Biochemist: The target is an Enhancer of rudimentary-domain-containing protein from Mucorales, possibly just one domain: MTVHTILLTQKDQSPASRTYFDYETIASAMDNIAGLYEQKLQQENPRLGEIQYRAEDLFHFIDSHKEFVALVFDPSSSNYRPRDKEWIKQSLLRHFSNARSDPPQPRQQHQQQRSRGGGGYHRQSRRW

The starting design is a 79-residue minibinder: QKYTWKDKRTMIKLFKIMINALKNDDLSKKIMMTLFNFFRDHIPDYDLSEEELDKMSDEEFKEVVIKLLEEEVKKLESQ

The two are predicted to dock like this:
Amino acid sequence: MTVHTILLTQKDQSPASRTYFDYETIASAMDNIAGLYEQKLQQENPRLGEIQYRAEDLFHFIDSHKEFVALVFDPSSSNYRPRDKEWIKQSLLRHFSNARSDPPQPRQQHQQQRSRGGGGYHRQSRRW
Amino acid sequence: QKYTWKDKRTMIKLFKIMINALKNDDLSKKIMMTLFNFFRDHIPDYDLSEEELDKMSDEEFKEVVIKLLEEEVKKLESQ
């Protein structure tokens, strides 16, 4: 079942900085929230290949926004639930740490074999 | 998956999401004001200042804002 997620952001006090995004899953939303920060890092440091950052750095980026809120679909009620910055931070922590707690099962996904900063990408690395 | 604010179907969906949240969730005043601020530029012809909205009780805010959003949804659906 998909958990459709709408992200509403306002970067600064200007109403022109308001925008929204939608994602078919909360996992995609979390990847793309980190991607917003990684894009900012690349823009600010265009000569560097890879810049490592911590979860706290991403959280500060979220906190620096005037507004940052998610509308997360709840299948049990068929309604979207508004979620604030603190909920989003906790969801990011869960999302990026899940690949390391895989039980030994025959049909497991290979999340425990994947490391962040995989070889083909010149992307920012997360230190979580 | 950035949306335009002029897409009528998307705006109806977002307004209905906000109406439902105001009716059914225990939202703080801060969250309610955040949500309203995203949509206020797309609700024409209301004459409430931010100060007036901020001074309202949570119950009064919900009642007023739900009415504004329901009227705008009805208008958009009738087009």

Where does it sit?

Structural biologist: Its first two helices and nearby loops cover target strands bearing L8, R18, Y20, E67, V69 and N79 through P82. Structures and outcomes here are computed, not measured: changes in binding reflect how a structure prediction model rates each variant's interface.

Biochemist: What does N20Y do, in binder helix 1?

Structural biologist: It ranks better and becomes the working design. The asparagine hydrogen-bonds to target N79. Tyrosine gives up that bond but still rests against N79, where its broad ring may provide more useful surface.

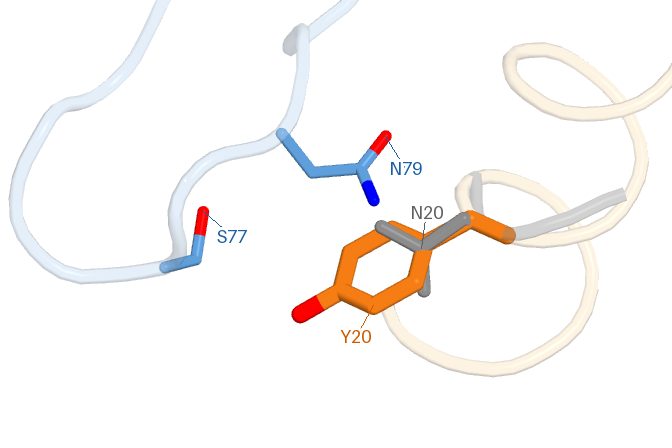
N20Y beside target S77 and N79, with the old side chain gray, the new one orange and target residues blue. These views use one predicted model apiece and draw its polar contacts as dashes; the text counts only contacts that most of the models share.

Biochemist: And Q1S+D41Y, both in loops?

Structural biologist: The modelled interface improves, and both carry forward. Position 1 loses its backbone hydrogen bond to target D22. Position 41 trades a salt bridge with target R18 for packing against R18 and P15, while binder F39 gains contact with target L8. Aromatic rings suit proline and arginine surfaces, though neither mutation is tested alone.

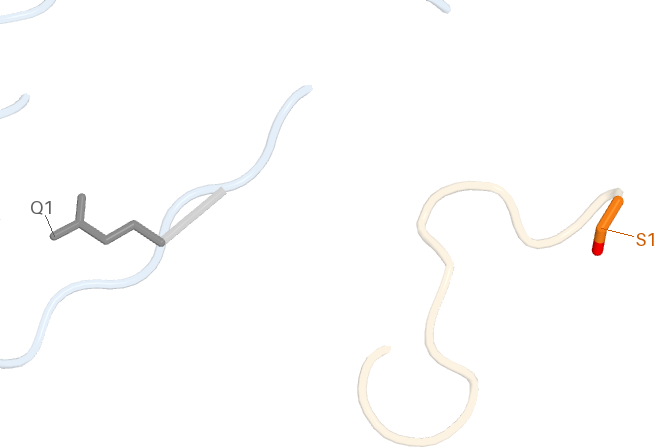
Q1S, with the old binder laid onto the new pose and no target residue close enough to draw.

Biochemist: What about F38Y+Y41V?

Structural biologist: The pair is strongly disfavored by the calculation. In helix 2, Y38 hydrogen-bonds to the backbone of target T9 and T19 but loses phenylalanine's contacts with Q10, E67 and V69. V41 only grazes target P15 and R18. Lost packing at either position could be responsible.

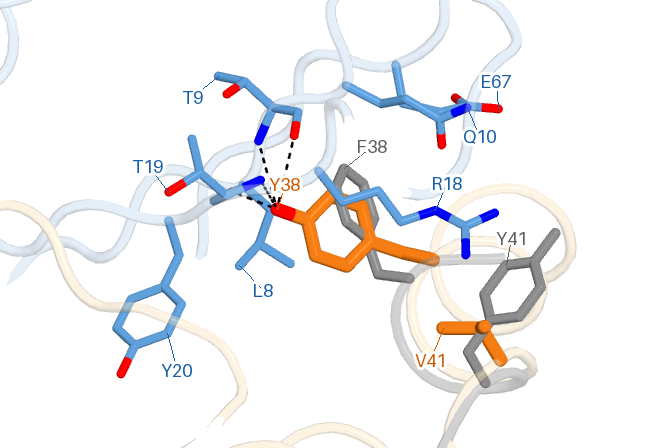
F38Y+Y41V with target L8, T9, Q10, R18, T19, Y20 and E67.

Biochemist: How does T34L fare, in helix 2?

Structural biologist: It ranks far lower. Threonine hydrogen-bonds to target E67 and nestles against V69; with leucine, the model cannot place the binder reliably. Presumably the missing hydroxyl, the extra bulk or both are to blame.

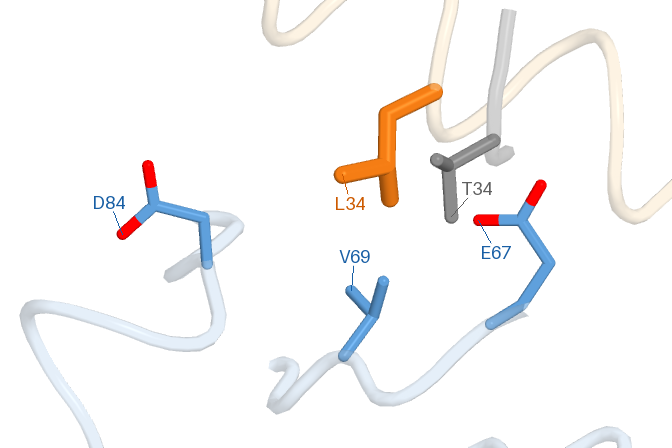
T34L near target E67, V69 and D84.

Biochemist: And T4P+A21S+F38M?

Structural biologist: This trial ranks higher, so all three join the working design. Loop position 4 makes no lasting target contact either way. In helix 1, S21 keeps alanine's contact with target P82 and adds a hydrogen bond to the Y80 backbone. Flexible M38 retains target L8, T9, R18 and E67, lets go of Q10 and V69, and gains a backbone hydrogen bond to R18. The credit cannot be divided.

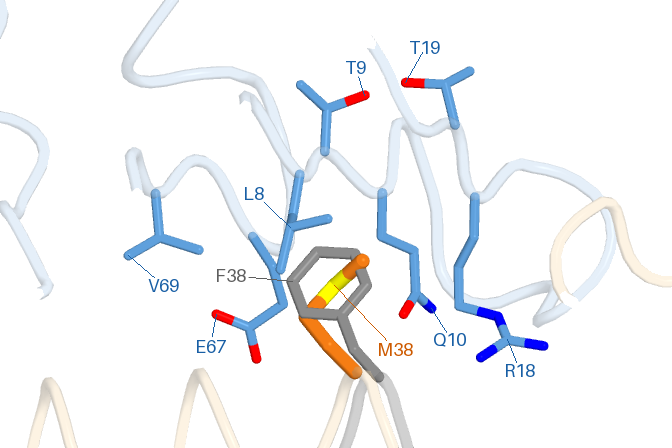
F38M among target L8, T9, Q10, R18, T19, E67 and V69.

Biochemist: What happens with Y41I+E50D?

Structural biologist: The modelled interface deteriorates sharply. I41 still meets target R18 but loses P15, and binder S21 loses its hydrogen bond. In helix 3, E50 only brushes target K66, and D50 has no stable contact. I suspect the missing ring, since valine at 41 also accompanies a large drop.

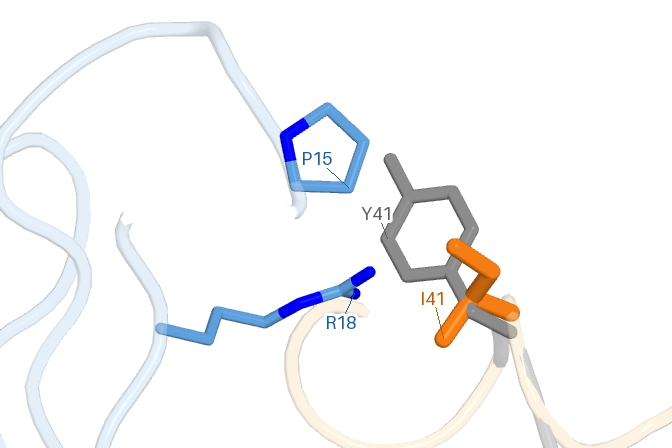
Y41I beside target P15 and R18.

Biochemist: How about K2Q+Y20N+I31E?

Structural biologist: It ranks much worse, and the pose shifts. Binder Q2, unlike the lysine, touches target T19 and F21, while binder N20 swaps ring packing for a backbone hydrogen bond to target N79. In helix 2, I31 lies against target P82 and D84; glutamate keeps P82 and forms salt bridges with R81 and R83. Several helix 1 contacts disappear, which may outweigh those gains.

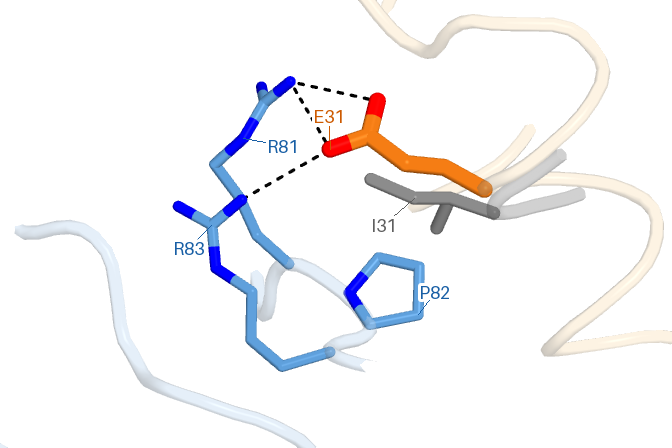
I31E with target R81, P82 and R83, the old binder laid onto the new pose.

Biochemist: And I31E+M38A?

Structural biologist: The calculation heavily disfavors it. E31 again pairs with target R81 and R83 in a shifted pose. A38 reaches only target V69, abandoning methionine's contacts with L8, T9, R18 and E67. Alanine is probably too short for that patch, but its effect is not isolated.

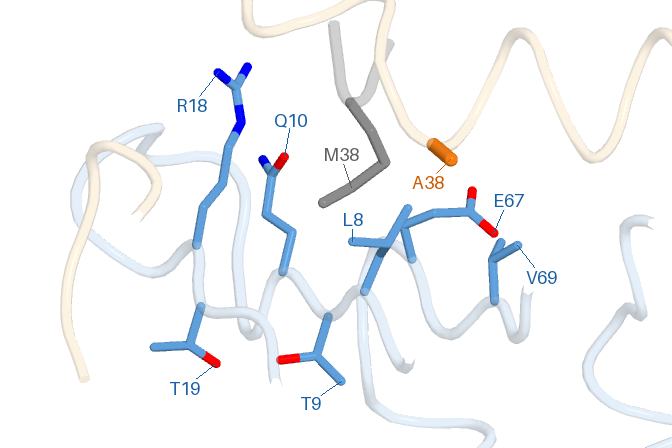
M38A with target L8, T9, Q10, R18, T19, E67 and V69.

Biochemist: What does K2Q+T34L give?

Structural biologist: A far lower rank, with no dependable binding arrangement. Binder K2 has no lasting contact to lose, so the likelier cause is removing threonine's bond to target E67 or crowding that spot, as with T34L alone.

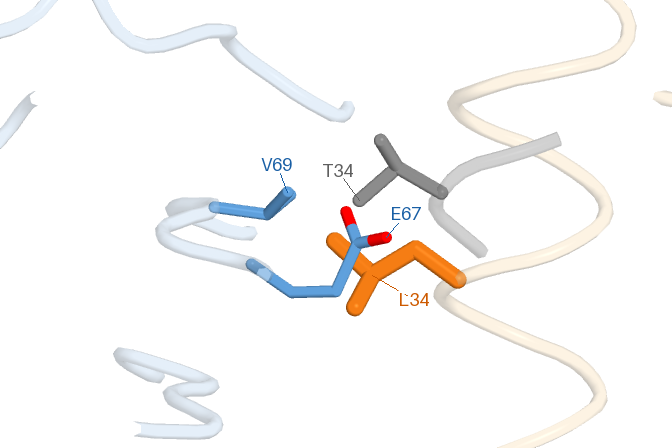
T34L beside target E67 and V69.

Biochemist: And I31E by itself?

Structural biologist: It is predicted to be very damaging. Isoleucine's fit against target P82 and D84 gives way to an uncertain pose. A carboxylate plausibly makes a poor cover for proline and repels the aspartate.

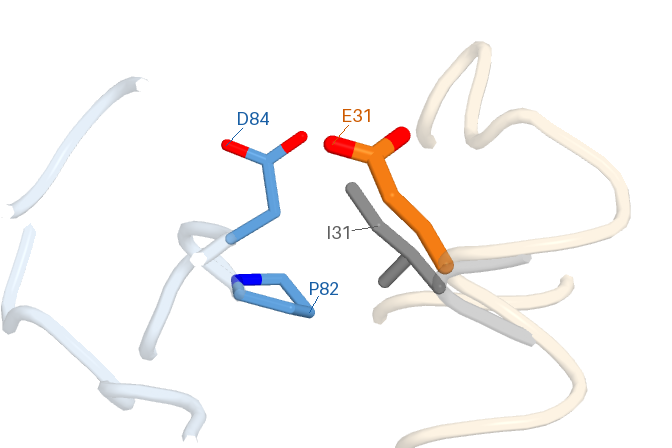
I31E near target P82 and D84, the variant laid onto the earlier design's pose.

Biochemist: What about K6D+I31E?

Structural biologist: That also ranks far worse, and the binder's placement is unreliable. Loop residue K6 makes no regular target contact, and reversing its charge does not offset losing the isoleucine against target P82.

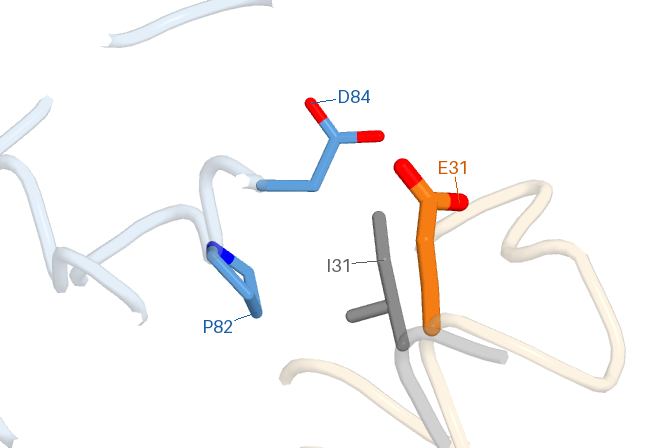
I31E with target P82 and D84, the variant laid onto the earlier design's pose.

Biochemist: And K2Q alone?

Structural biologist: It is predicted to be tolerated, ranking about level, and the working design keeps its lysine. Glutamine merely skims target Y20, where lysine has no persistent contact, so this position seems to contribute little.

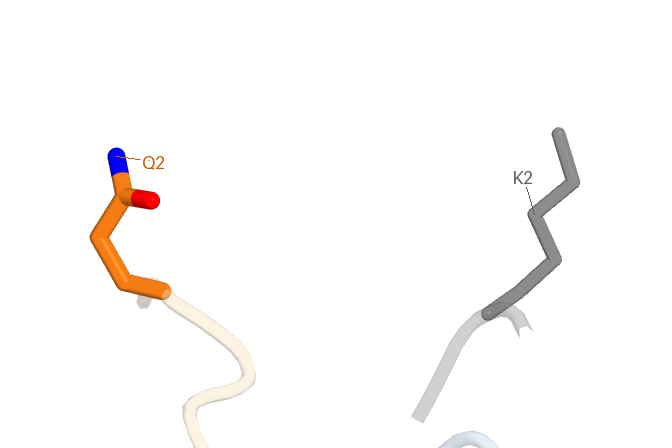
K2Q, with the old binder laid onto the new pose and no target residue near enough to draw.

Biochemist: How does W5L+T34L+E50D do?

Structural biologist: The modelled interface deteriorates badly, leaving no trustworthy pose. Binder loop residue W5 normally leans on target L8 and R18, and leucine offers less surface, while E50 is peripheral. T34L alone causes a large drop, so the other two cannot be judged.

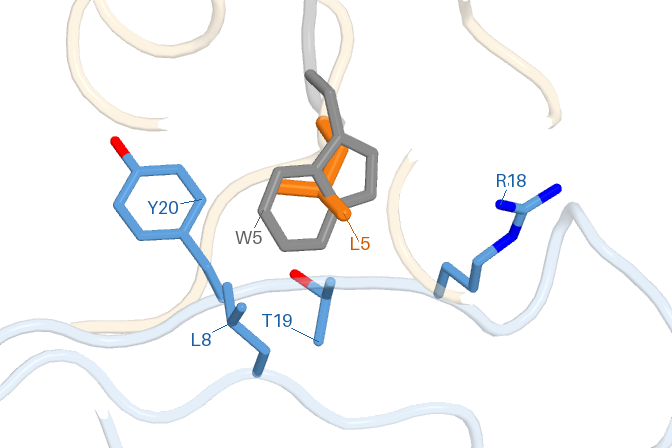
W5L near target L8, R18, T19 and Y20.

Biochemist: And Y20K+I31Q?

Structural biologist: They rank much lower, and the model cannot settle on a placement. The binder loses its ring against target N79 and its isoleucine against P82. Glutamine is uncharged, so polarity itself may be unwelcome at 31, though the lysine confounds that reading.

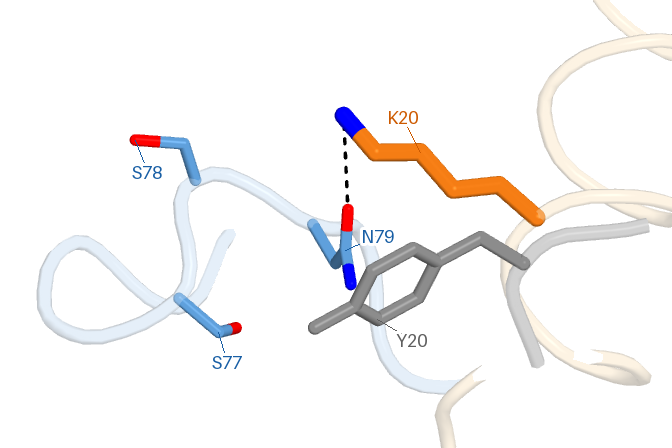
Y20K beside target S77, S78 and N79.

Biochemist: What of W5L+I31E+T34L?

Structural biologist: It is strongly disfavored, and the binder shifts. L5 scarcely reaches target L8 and loses R18. E31 forms a salt bridge with target R81, while L34 leaves E67 and V69 for P82 and D84. The new contacts apparently cannot replace the original fit.

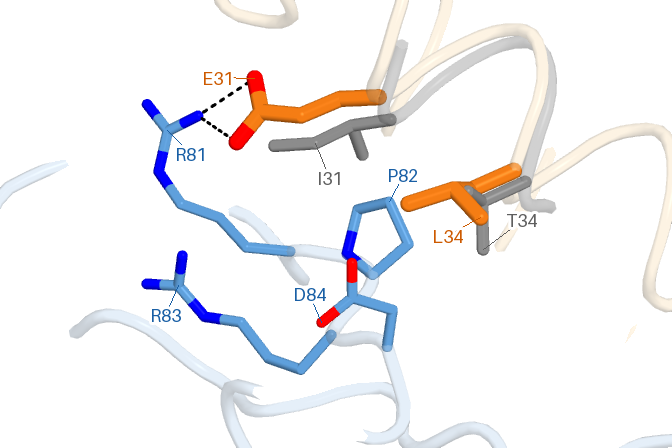
T34L and I31E with target R81, P82, R83 and D84, the old binder laid onto the new pose.

Biochemist: And N37Y+H42W?

Structural biologist: The pair is predicted to be highly damaging. Binder N37, in helix 2, hydrogen-bonds to target E67, and loop residue H42 to target R18. With larger aromatics there, no convincing pose emerges, perhaps because they disrupt those bonds or crowd the site.

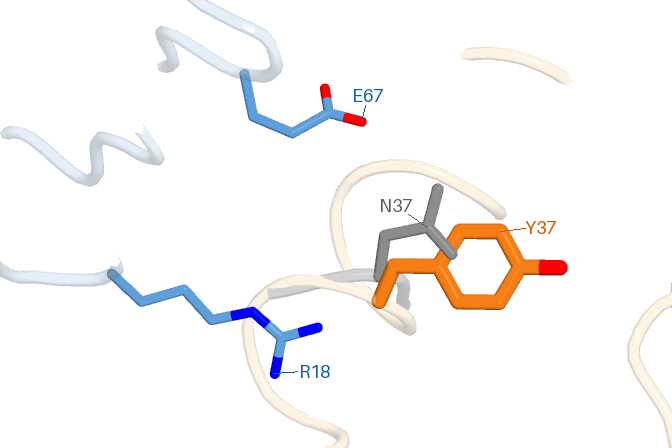
N37Y beside target R18 and E67.

Biochemist: What happens with Y20K+F39H?

Structural biologist: It ranks far worse, with the pose unresolved. Lysine removes the ring against target N79, and histidine puts a more polar ring where helix 2's F39 meets hydrophobic target L8. Either could matter.

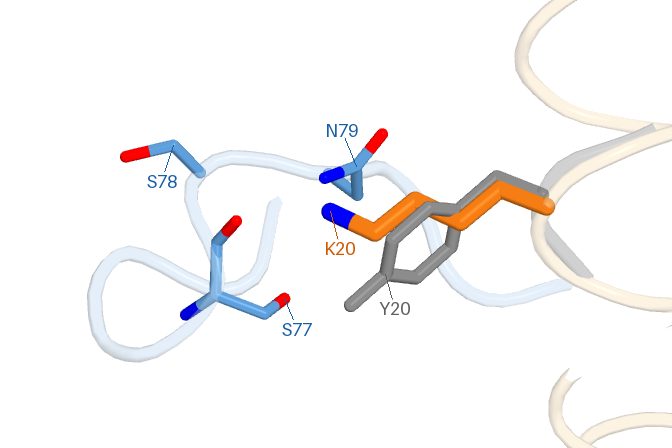
Y20K near target S77, S78 and N79, the variant laid onto the earlier design's pose.

Biochemist: Which design comes out best overall?

Structural biologist: The working design, Q1S+T4P+N20Y+A21S+F38M+D41Y, which ranks far above the start and has a confidently predicted interface: SKYPWKDKRTMIKLFKIMIYSLKNDDLSKKIMMTLFNMFRYHIPDYDLSEEELDKMSDEEFKEVVIKLLEEEVKKLESQ

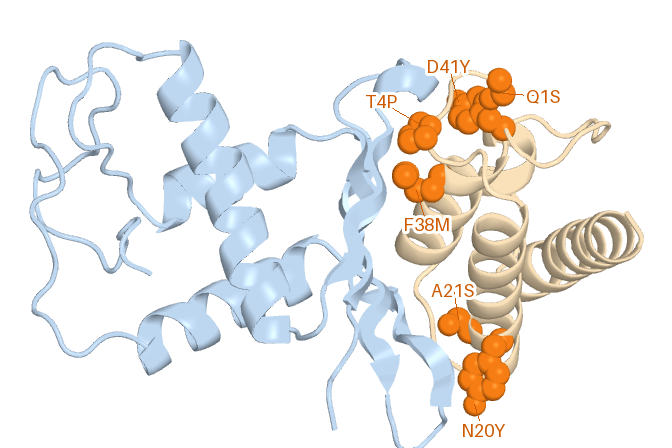
The whole final complex, with the target pale blue, the binder pale orange and side chains that differ from the start as orange spheres.

Biochemist: So what does this target want from a binder?

Structural biologist: The predictions favor nonpolar packing combined with well-placed hydrogen bonds. Single mutations give the clearest evidence: binder tyrosine 20 against target N79, isoleucine 31 against P82 and D84, and a small, hydrogen-bonding threonine 34 at E67 and V69.

Combined mutations lend weaker support to binder serine 21 at the target Y80 backbone, methionine 38 and phenylalanine 39 over L8, tyrosine 41 across P15 and R18, and polar N37 and H42 bonding to E67 and R18. The modelled interface also draws on binder W5, L14, I17, L27 and L35 for packing, and D25 for a salt bridge with target R81.

The calculation argues against glutamate at 31, even when it finds salt bridges, and against leucine at 34. Less certainly, it disfavors lysine at 20, alanine or tyrosine at 38, valine or isoleucine at 41, and bulky aromatics at 37 and 42.